# Nanobody variants against the toluene monooxygenase system ferredoxin subunit

Target sequence: MFTKVCDESEPREGKYEVVAVNRTLMLVVWPSGGRPRAFQGMCPHAREPLADARFDGRTLTCAHHDWEFDSDGGCIKGKRCTLAEYPLKIENGEVLIDTDGVSANYLS

Starting nanobody, numbered sequentially along the chain: EVQLVESGGGVVQPGGSLRLSCAASGFTLSKYIMYWYRQAAGIERELIASIYPHGYKFYVKSVKGRFTISRDNSENTMYLQMNSLRAEDTGLYYCAKDEIPAPVISFGIDYDYIYWGQGTLVTVSS

In silico complex, binder last:
Amino acid sequence: MFTKVCDESEPREGKYEVVAVNRTLMLVVWPSGGRPRAFQGMCPHAREPLADARFDGRTLTCAHHDWEFDSDGGCIKGKRCTLAEYPLKIENGEVLIDTDGVSANYLS
Amino acid sequence: EVQLVESGGGVVQPGGSLRLSCAASGFTLSKYIMYWYRQAAGIERELIASIYPHGYKFYVKSVKGRFTISRDNSENTMYLQMNSLRAEDTGLYYCAKDEIPAPVISFGIDYDYIYWGQGTLVTVSS
């Protein structure tokens, strides 16, 4: 089921937003030259929030252990893993995310 | 037995402040993700803030900058400082605890494994 997480105007290119579906944190990441995409909001390595991550428009860097993820959520520094991606759509001025059938990725 | 007891609700004018407390027993509050929810009449409970074991704090947009979540681990108590209150903030406020301690909380948490307090009423009226 798609759930509203923010207004269409809140995500900005080259940045990310921290949003929640129910109590689960998600990131809405908009890479430079790309489109907004929804990823799990918790680091696969340490199960800590990614909300303090640095983002330069291409690479998301976890603040706690400096793991790096590319614009597709793939881990490029750390162990090979991916951030789970959730379906995202923009409809009637709203950003919506569907969490059904998608589980967050964790290494342990 | 897990218990969550909210207090500090009341009637306040717009622009005013309230501090809510959530006294926890039966578990160590700082080991779990803790939440504040609110429920206005006729709508489902909505998340407004959370605090993580490592100290990260999340706020929904409608309260960010006005509300502050905090905890006192020695008193096993969580707080919500509410400033610049608006009529839209009126509702029943609940503290809540996930059933499973972090870091495992993310596995399939779209189910009702959350513990609730009884709620404390906040009324913001002119």

All structures and effects on binding were computed rather than measured.

## Step 1: Tyr52→His

Binder Tyr52, in CDR2, rested against target Leu25, Met42 and Pro49. Histidine was predicted to weaken binding greatly. The variant could not be placed reliably, perhaps because a smaller, more polar ring covered this hydrophobic patch poorly.

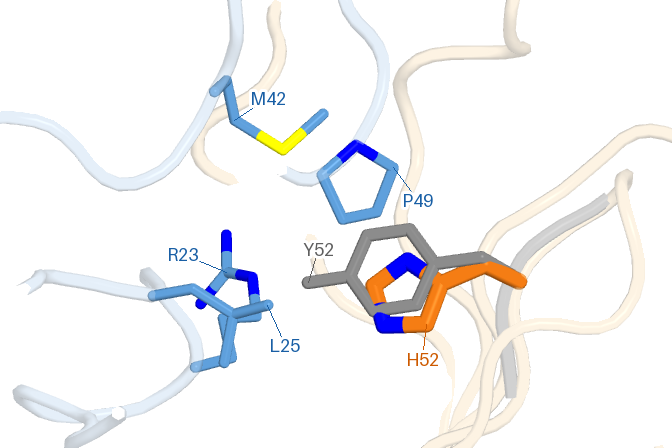
Tyr52→His laid onto the parent pose near target Leu25, Met42 and Pro49, with the old side chain gray, the new one orange and target residues blue. Each close-up shows one of several predicted models, with close polar atoms joined by dashes; the text follows the consensus of the predictions, so the two can differ.

## Step 2: Tyr52→Met and Phe58→Glu

Tyr52 changed along with CDR2 Phe58, which covered target Val18, Val19, Ala20 and Leu25. Predicted binding weakened sharply, and no dependable pose emerged. Removing both rings and placing a charge against nonpolar residues probably disrupted packing.

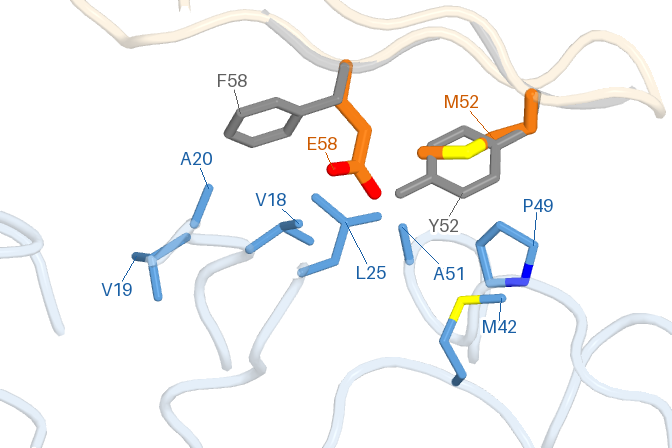
Tyr52→Met and Phe58→Glu laid onto the parent pose near target Val18, Leu25 and Met42.

## Step 3: Tyr56→Trp and Phe107→Leu

CDR2 Tyr56 touched target Leu25, Pro49 and Ala51, while CDR3 Phe107 had no lasting contact. Predicted binding was essentially unchanged, so the parent sequence stayed. In a shifted pose, Trp56 kept those partners and added target Val18, suggesting room for a larger aromatic.

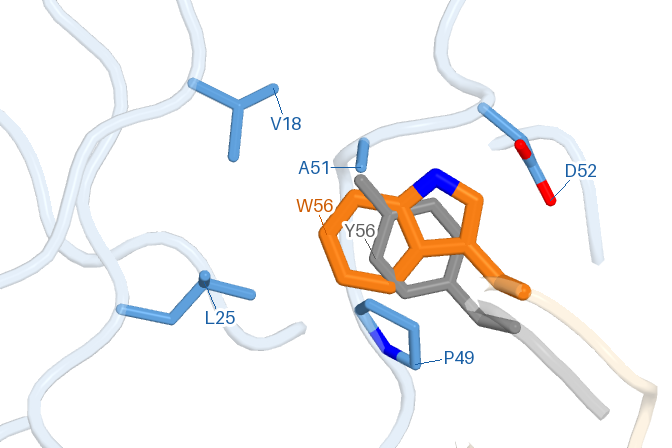
Tyr56→Trp beside target Val18, Leu25, Pro49 and Ala51.

## Step 4: Phe107→Asp and Ile109→Gly

In CDR3, Phe107 lacked a stable partner and Ile109 only grazed target Arg23. The pair was predicted to strengthen binding and entered the parent sequence. Neither new residue held a contact. Framework Tyr37 gained a hydrogen bond to target Asn22, while binder Tyr52 and Tyr56 left target Leu25. Shedding underused hydrophobic bulk may have helped the loop settle.

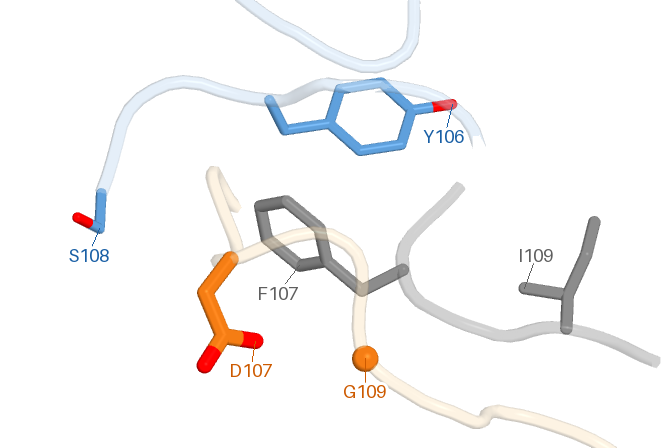
Phe107→Asp and Ile109→Gly near target Tyr106 and Ser108, with the old binder laid onto the new pose.

## Step 5: His54→Lys and Asp112→Gly

CDR2 His54 lay against target Glu48, and the backbone of CDR3 Asp112 hydrogen-bonded to target Arg23. Modelled binding strengthened, and both edits were kept. Those contacts persisted, and binder Tyr52 regained target Leu25. Lysine plausibly complemented the glutamate's charge, although no salt bridge appeared and neither edit was tested alone.

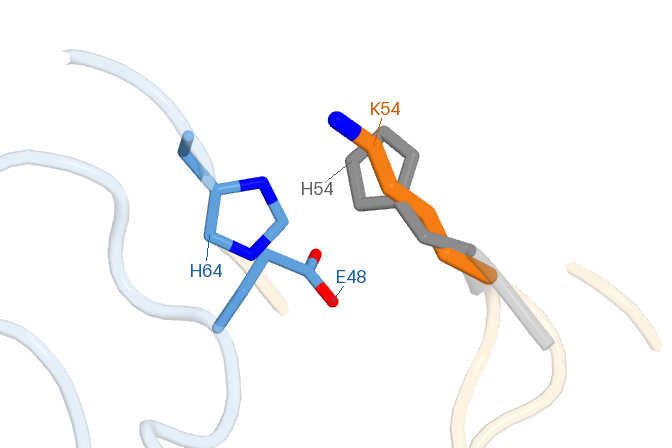
His54→Lys beside target Glu48 and His64.

## Step 6: Tyr52→Phe and Tyr56→Arg

These binder tyrosines shared target Pro49, with Tyr52 also meeting Leu25 and Met42, and Tyr56 meeting Ala51. Replacing them was predicted to weaken binding severely. The pose was uncertain, and either the lost hydroxyl at 52 or the charge at 56 could have been responsible.

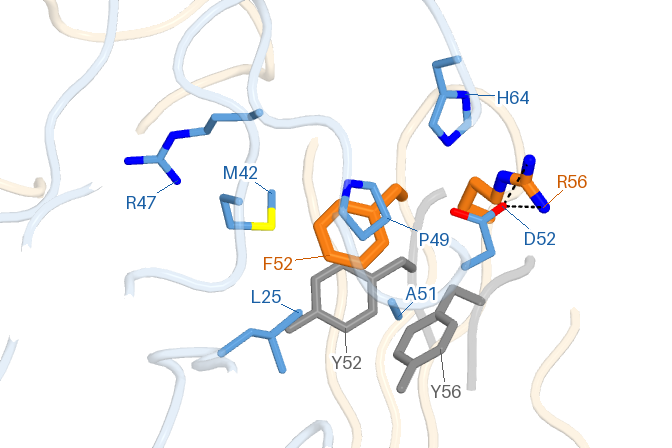
Tyr52→Phe and Tyr56→Arg near target Leu25, Met42, Pro49 and Ala51.

## Step 7: Tyr56→Phe and Glu99→Leu

Binder Tyr56 sat on target Pro49 and Ala51, whereas CDR3 Glu99 had no regular partner. Together, the edits weakened predicted binding. The pose moved, with Phe56 adding target Leu25 as binder Tyr52 lost it. The contacts did not reveal which edit was costly.

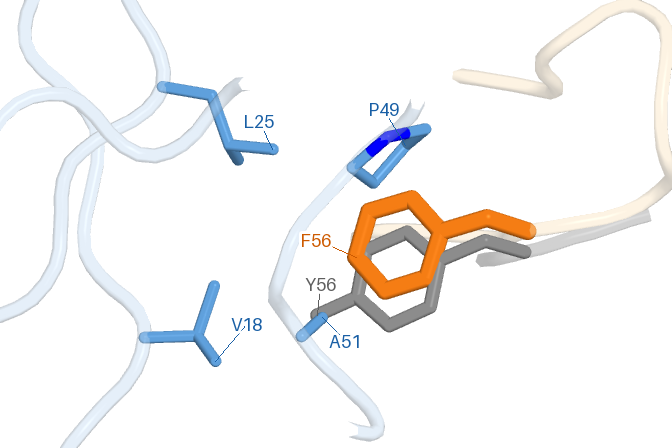
Tyr56→Phe beside target Leu25, Pro49 and Ala51.

## Step 8: Lys54→Glu and Phe58→Trp

Binder Lys54 touched target Glu48, and Phe58 covered the target's hydrophobic strand residues. Binding was predicted to weaken. Glu54 moved to target Pro49, Trp58 missed target Val19, and binder Tyr37 lost its bond to target Asn22. Repulsion from Glu48, an oversized ring or both may have contributed.

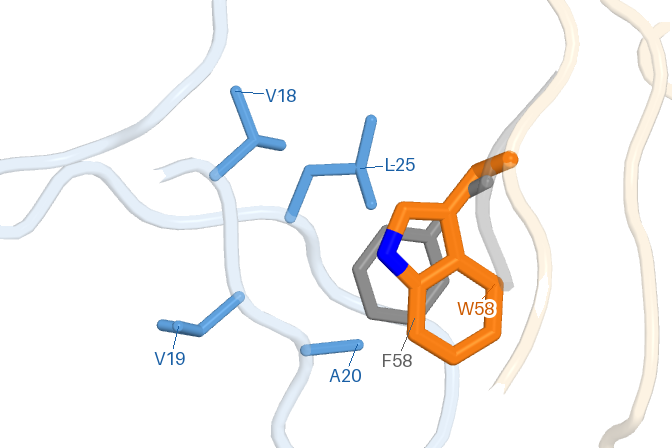
Phe58→Trp against target Val18, Val19, Ala20 and Leu25.

## Step 9: Tyr56→Arg

This edit replaced only the binder ring on target Pro49 and Ala51. It was enough to weaken predicted binding drastically. No trustworthy pose remained, suggesting that a flexible, charged chain could not substitute for a ring on this nonpolar surface.

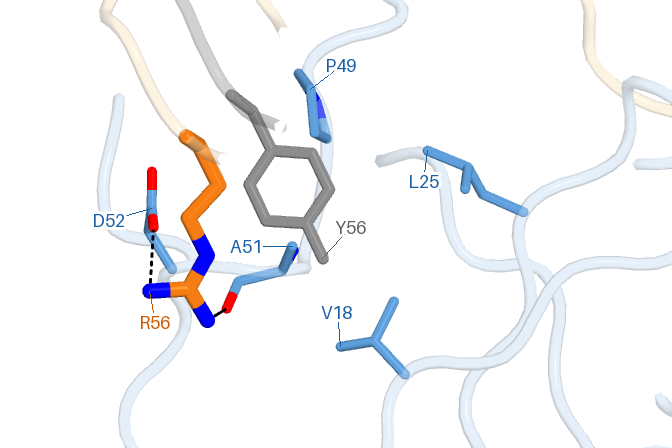
Tyr56→Arg near target Pro49, Ala51 and Asp52.

## Step 10: Gly108→Leu and Tyr111→Asp

In CDR3, Gly108 brushed target Ser103 and Ala104, and Tyr111 leaned on target Arg23. The edits were predicted to weaken binding. Leu108 held no contact, Asp111 scarcely reached Arg23, and binder Tyr52 lost target Leu25. The short aspartate may have packed poorly despite its complementary charge, or leucine may have constrained the loop.

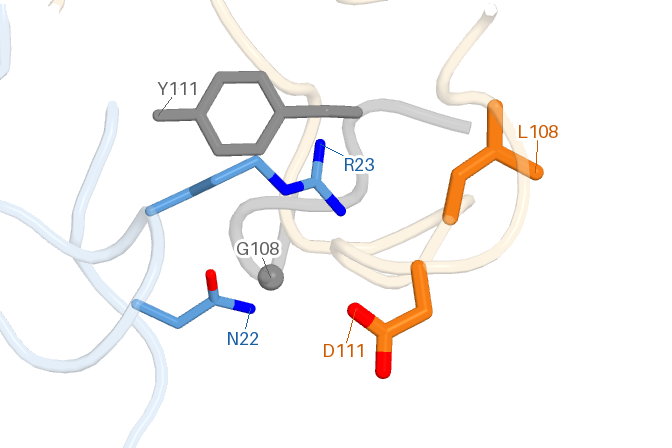
Gly108→Leu and Tyr111→Asp with target Asn22 and Arg23, the old binder laid onto the new pose.

## Step 11: Tyr56→Asn and Phe58→Tyr

Binder Tyr56 met target Pro49 and Ala51, while Phe58 spanned target Val18 to Ala20 and Leu25. Computed binding became much weaker. With no reliable pose, lost aromatic packing at 56 and added polarity at 58 both remained possible causes.

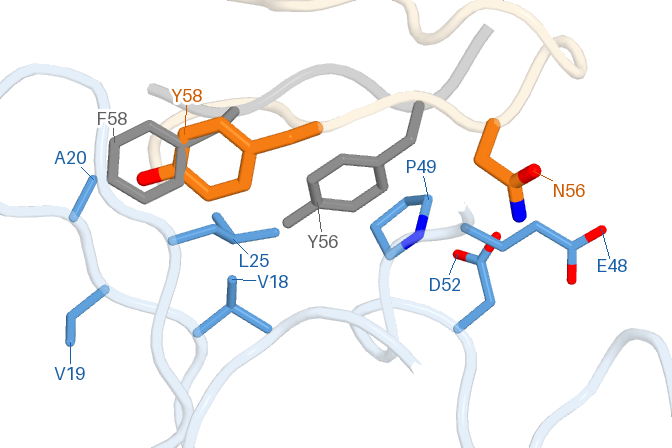
Tyr56→Asn and Phe58→Tyr near target Val18, Ala20, Leu25 and Pro49.

## Step 12: Pro103→Trp and Tyr111→Gln

CDR3 Pro103 skimmed target Arg47, and Tyr111 rested on target Arg23. This combination was predicted to strengthen binding and became the parent sequence. Both replacements made much the same contacts, and binder Tyr52 lost target Leu25, so the contacts left the gain unexplained.

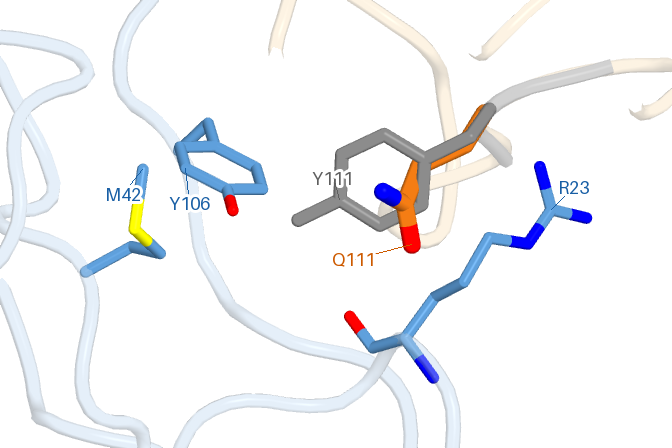
Tyr111→Gln beside target Arg23, Met42 and Tyr106.

## Step 13: Phe58→Tyr and Ile114→Glu

Binder Phe58 lay across the target's strands, and CDR3 Ile114 pressed against target Arg23. Predicted binding weakened steeply. Tyr58 kept its packing and added a hydrogen bond to the target's Ala20 backbone, but Glu114 disengaged. Binder Gln111 also left Arg23 as Asp110 moved in, and framework Lys61 lost its packing against target Glu10. Rearrangement around Arg23 or the cost of burying a hydroxyl could explain the decline.

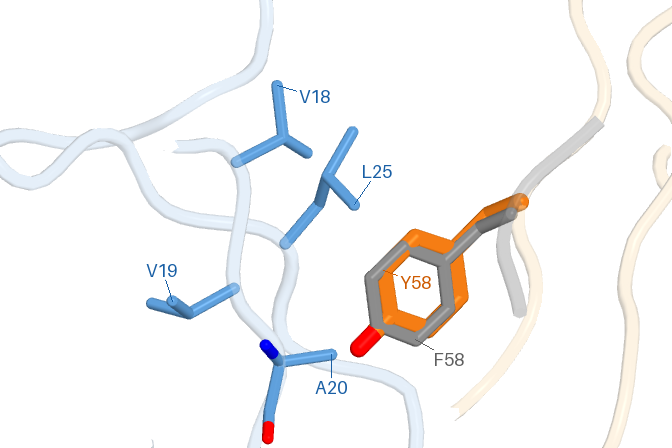
Phe58→Tyr against target Val18, Val19, Ala20 and Leu25.

## Step 14: Tyr35→Met and Tyr56→Glu

CDR1 Tyr35 contacted target Arg23, and binder Tyr56 covered target Pro49 and Ala51. The pair was predicted to weaken binding greatly, and the pose was unresolved. This fitted the other nonaromatic replacements at 56, though the share due to Met35 was unknown.

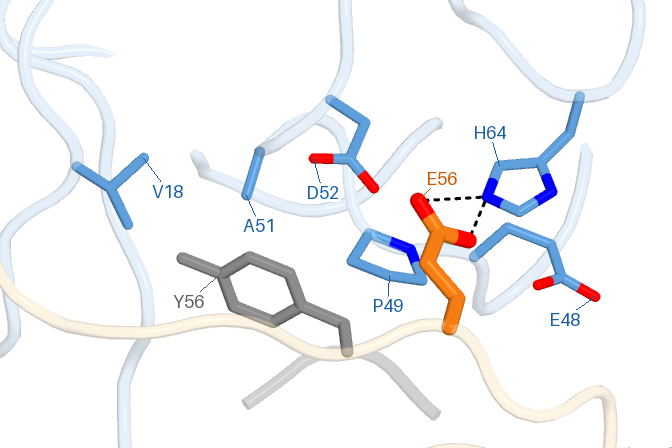
Tyr56→Glu near target Glu48, Pro49, Ala51 and Asp52.

## Step 15: Trp103→Ser

Binder Trp103 made only glancing contact with target Arg47. Serine strengthened predicted binding and was carried forward. Its own contact stayed marginal, but binder Ile105 gained a backbone hydrogen bond to Arg47 and packing against target Tyr106, while binder Tyr52 recovered target Leu25. The small polar residue probably let neighbouring CDR3 residues seat better.

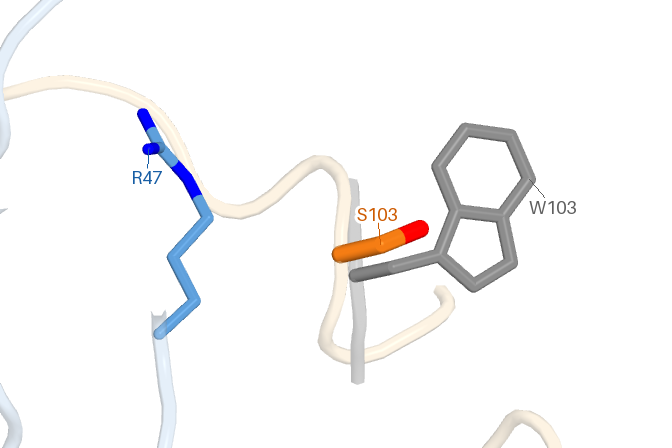
Trp103→Ser beside target Arg47.

## Step 16: Asp107→Leu and Gln111→Tyr

By now, binder Asp107 lay against target Tyr106 and hydrogen-bonded to its backbone, while Gln111 touched target Arg23. The edits were predicted to weaken binding sharply. Tyr111 still met Arg23, but Leu107 lost Tyr106, and binder Gly108 lost its backbone bond to target Ala104. Aspartate may have anchored this stretch, although the edits were not separated.

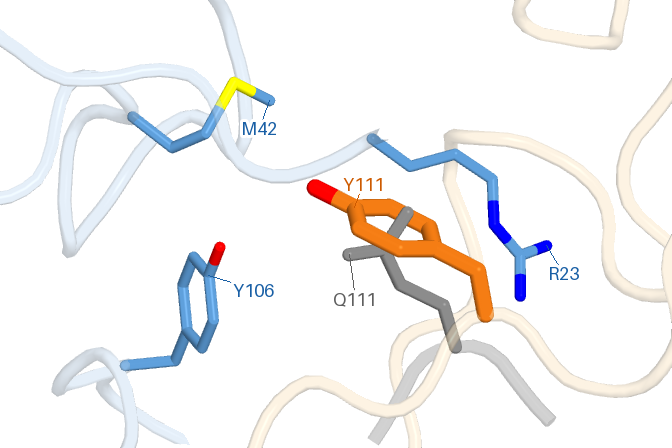
Gln111→Tyr beside target Arg23, Met42 and Tyr106.

## What the predictions favored

The highest-ranked variant came from step 15: EVQLVESGGGVVQPGGSLRLSCAASGFTLSKYIMYWYRQAAGIERELIASIYPKGYKFYVKSVKGRFTISRDNSENTMYLQMNSLRAEDTGLYYCAKDEIPASVISDGGDQGYIYWGQGTLVTVSS

It carried His54→Lys, Pro103→Ser, Phe107→Asp, Ile109→Gly, Tyr111→Gln and Asp112→Gly. It was predicted to bind far more strongly than the start, through a confidently modelled interface.

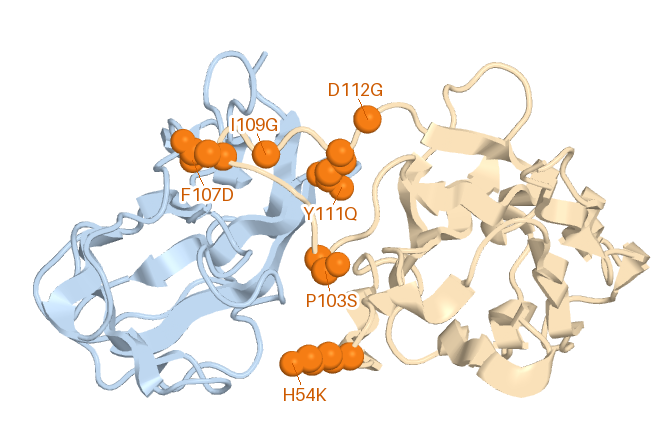
The whole final complex, with the target pale blue, the binder pale orange and side chains differing from the start as orange spheres.

The predictions favored an aromatic CDR2 over the target's hydrophobic surface: Tyr52 on Leu25, Met42 and Pro49, Tyr56 on Pro49 and Ala51, and Phe58 on Val18 to Ala20 and Leu25. Tryptophan appeared tolerable at 56. Binder lysines faced target acids, with Lys54 beside Glu48 and Lys61 forming salt bridges to Asp7 and Glu10.

Target Arg23 was the other focus, held by packing from binder Tyr35, Gln111 and Ile114, a salt bridge from Asp98 and a hydrogen bond from the Gly112 backbone. Framework Tyr37 and Leu47 met the adjacent target Asn22. The favored CDR3 had small or polar residues at 103 and 107 to 109, with Ile105, Asp107 and Gly108 engaging the target's C-terminal loop.

The clearest thing to avoid was a charged or small polar replacement for the rings at binder positions 52 and 56. Paired edits argued, less directly, against replacing binder Phe58, adding bulk at 108, removing Asp107, or placing acids at 54, 111 or 114.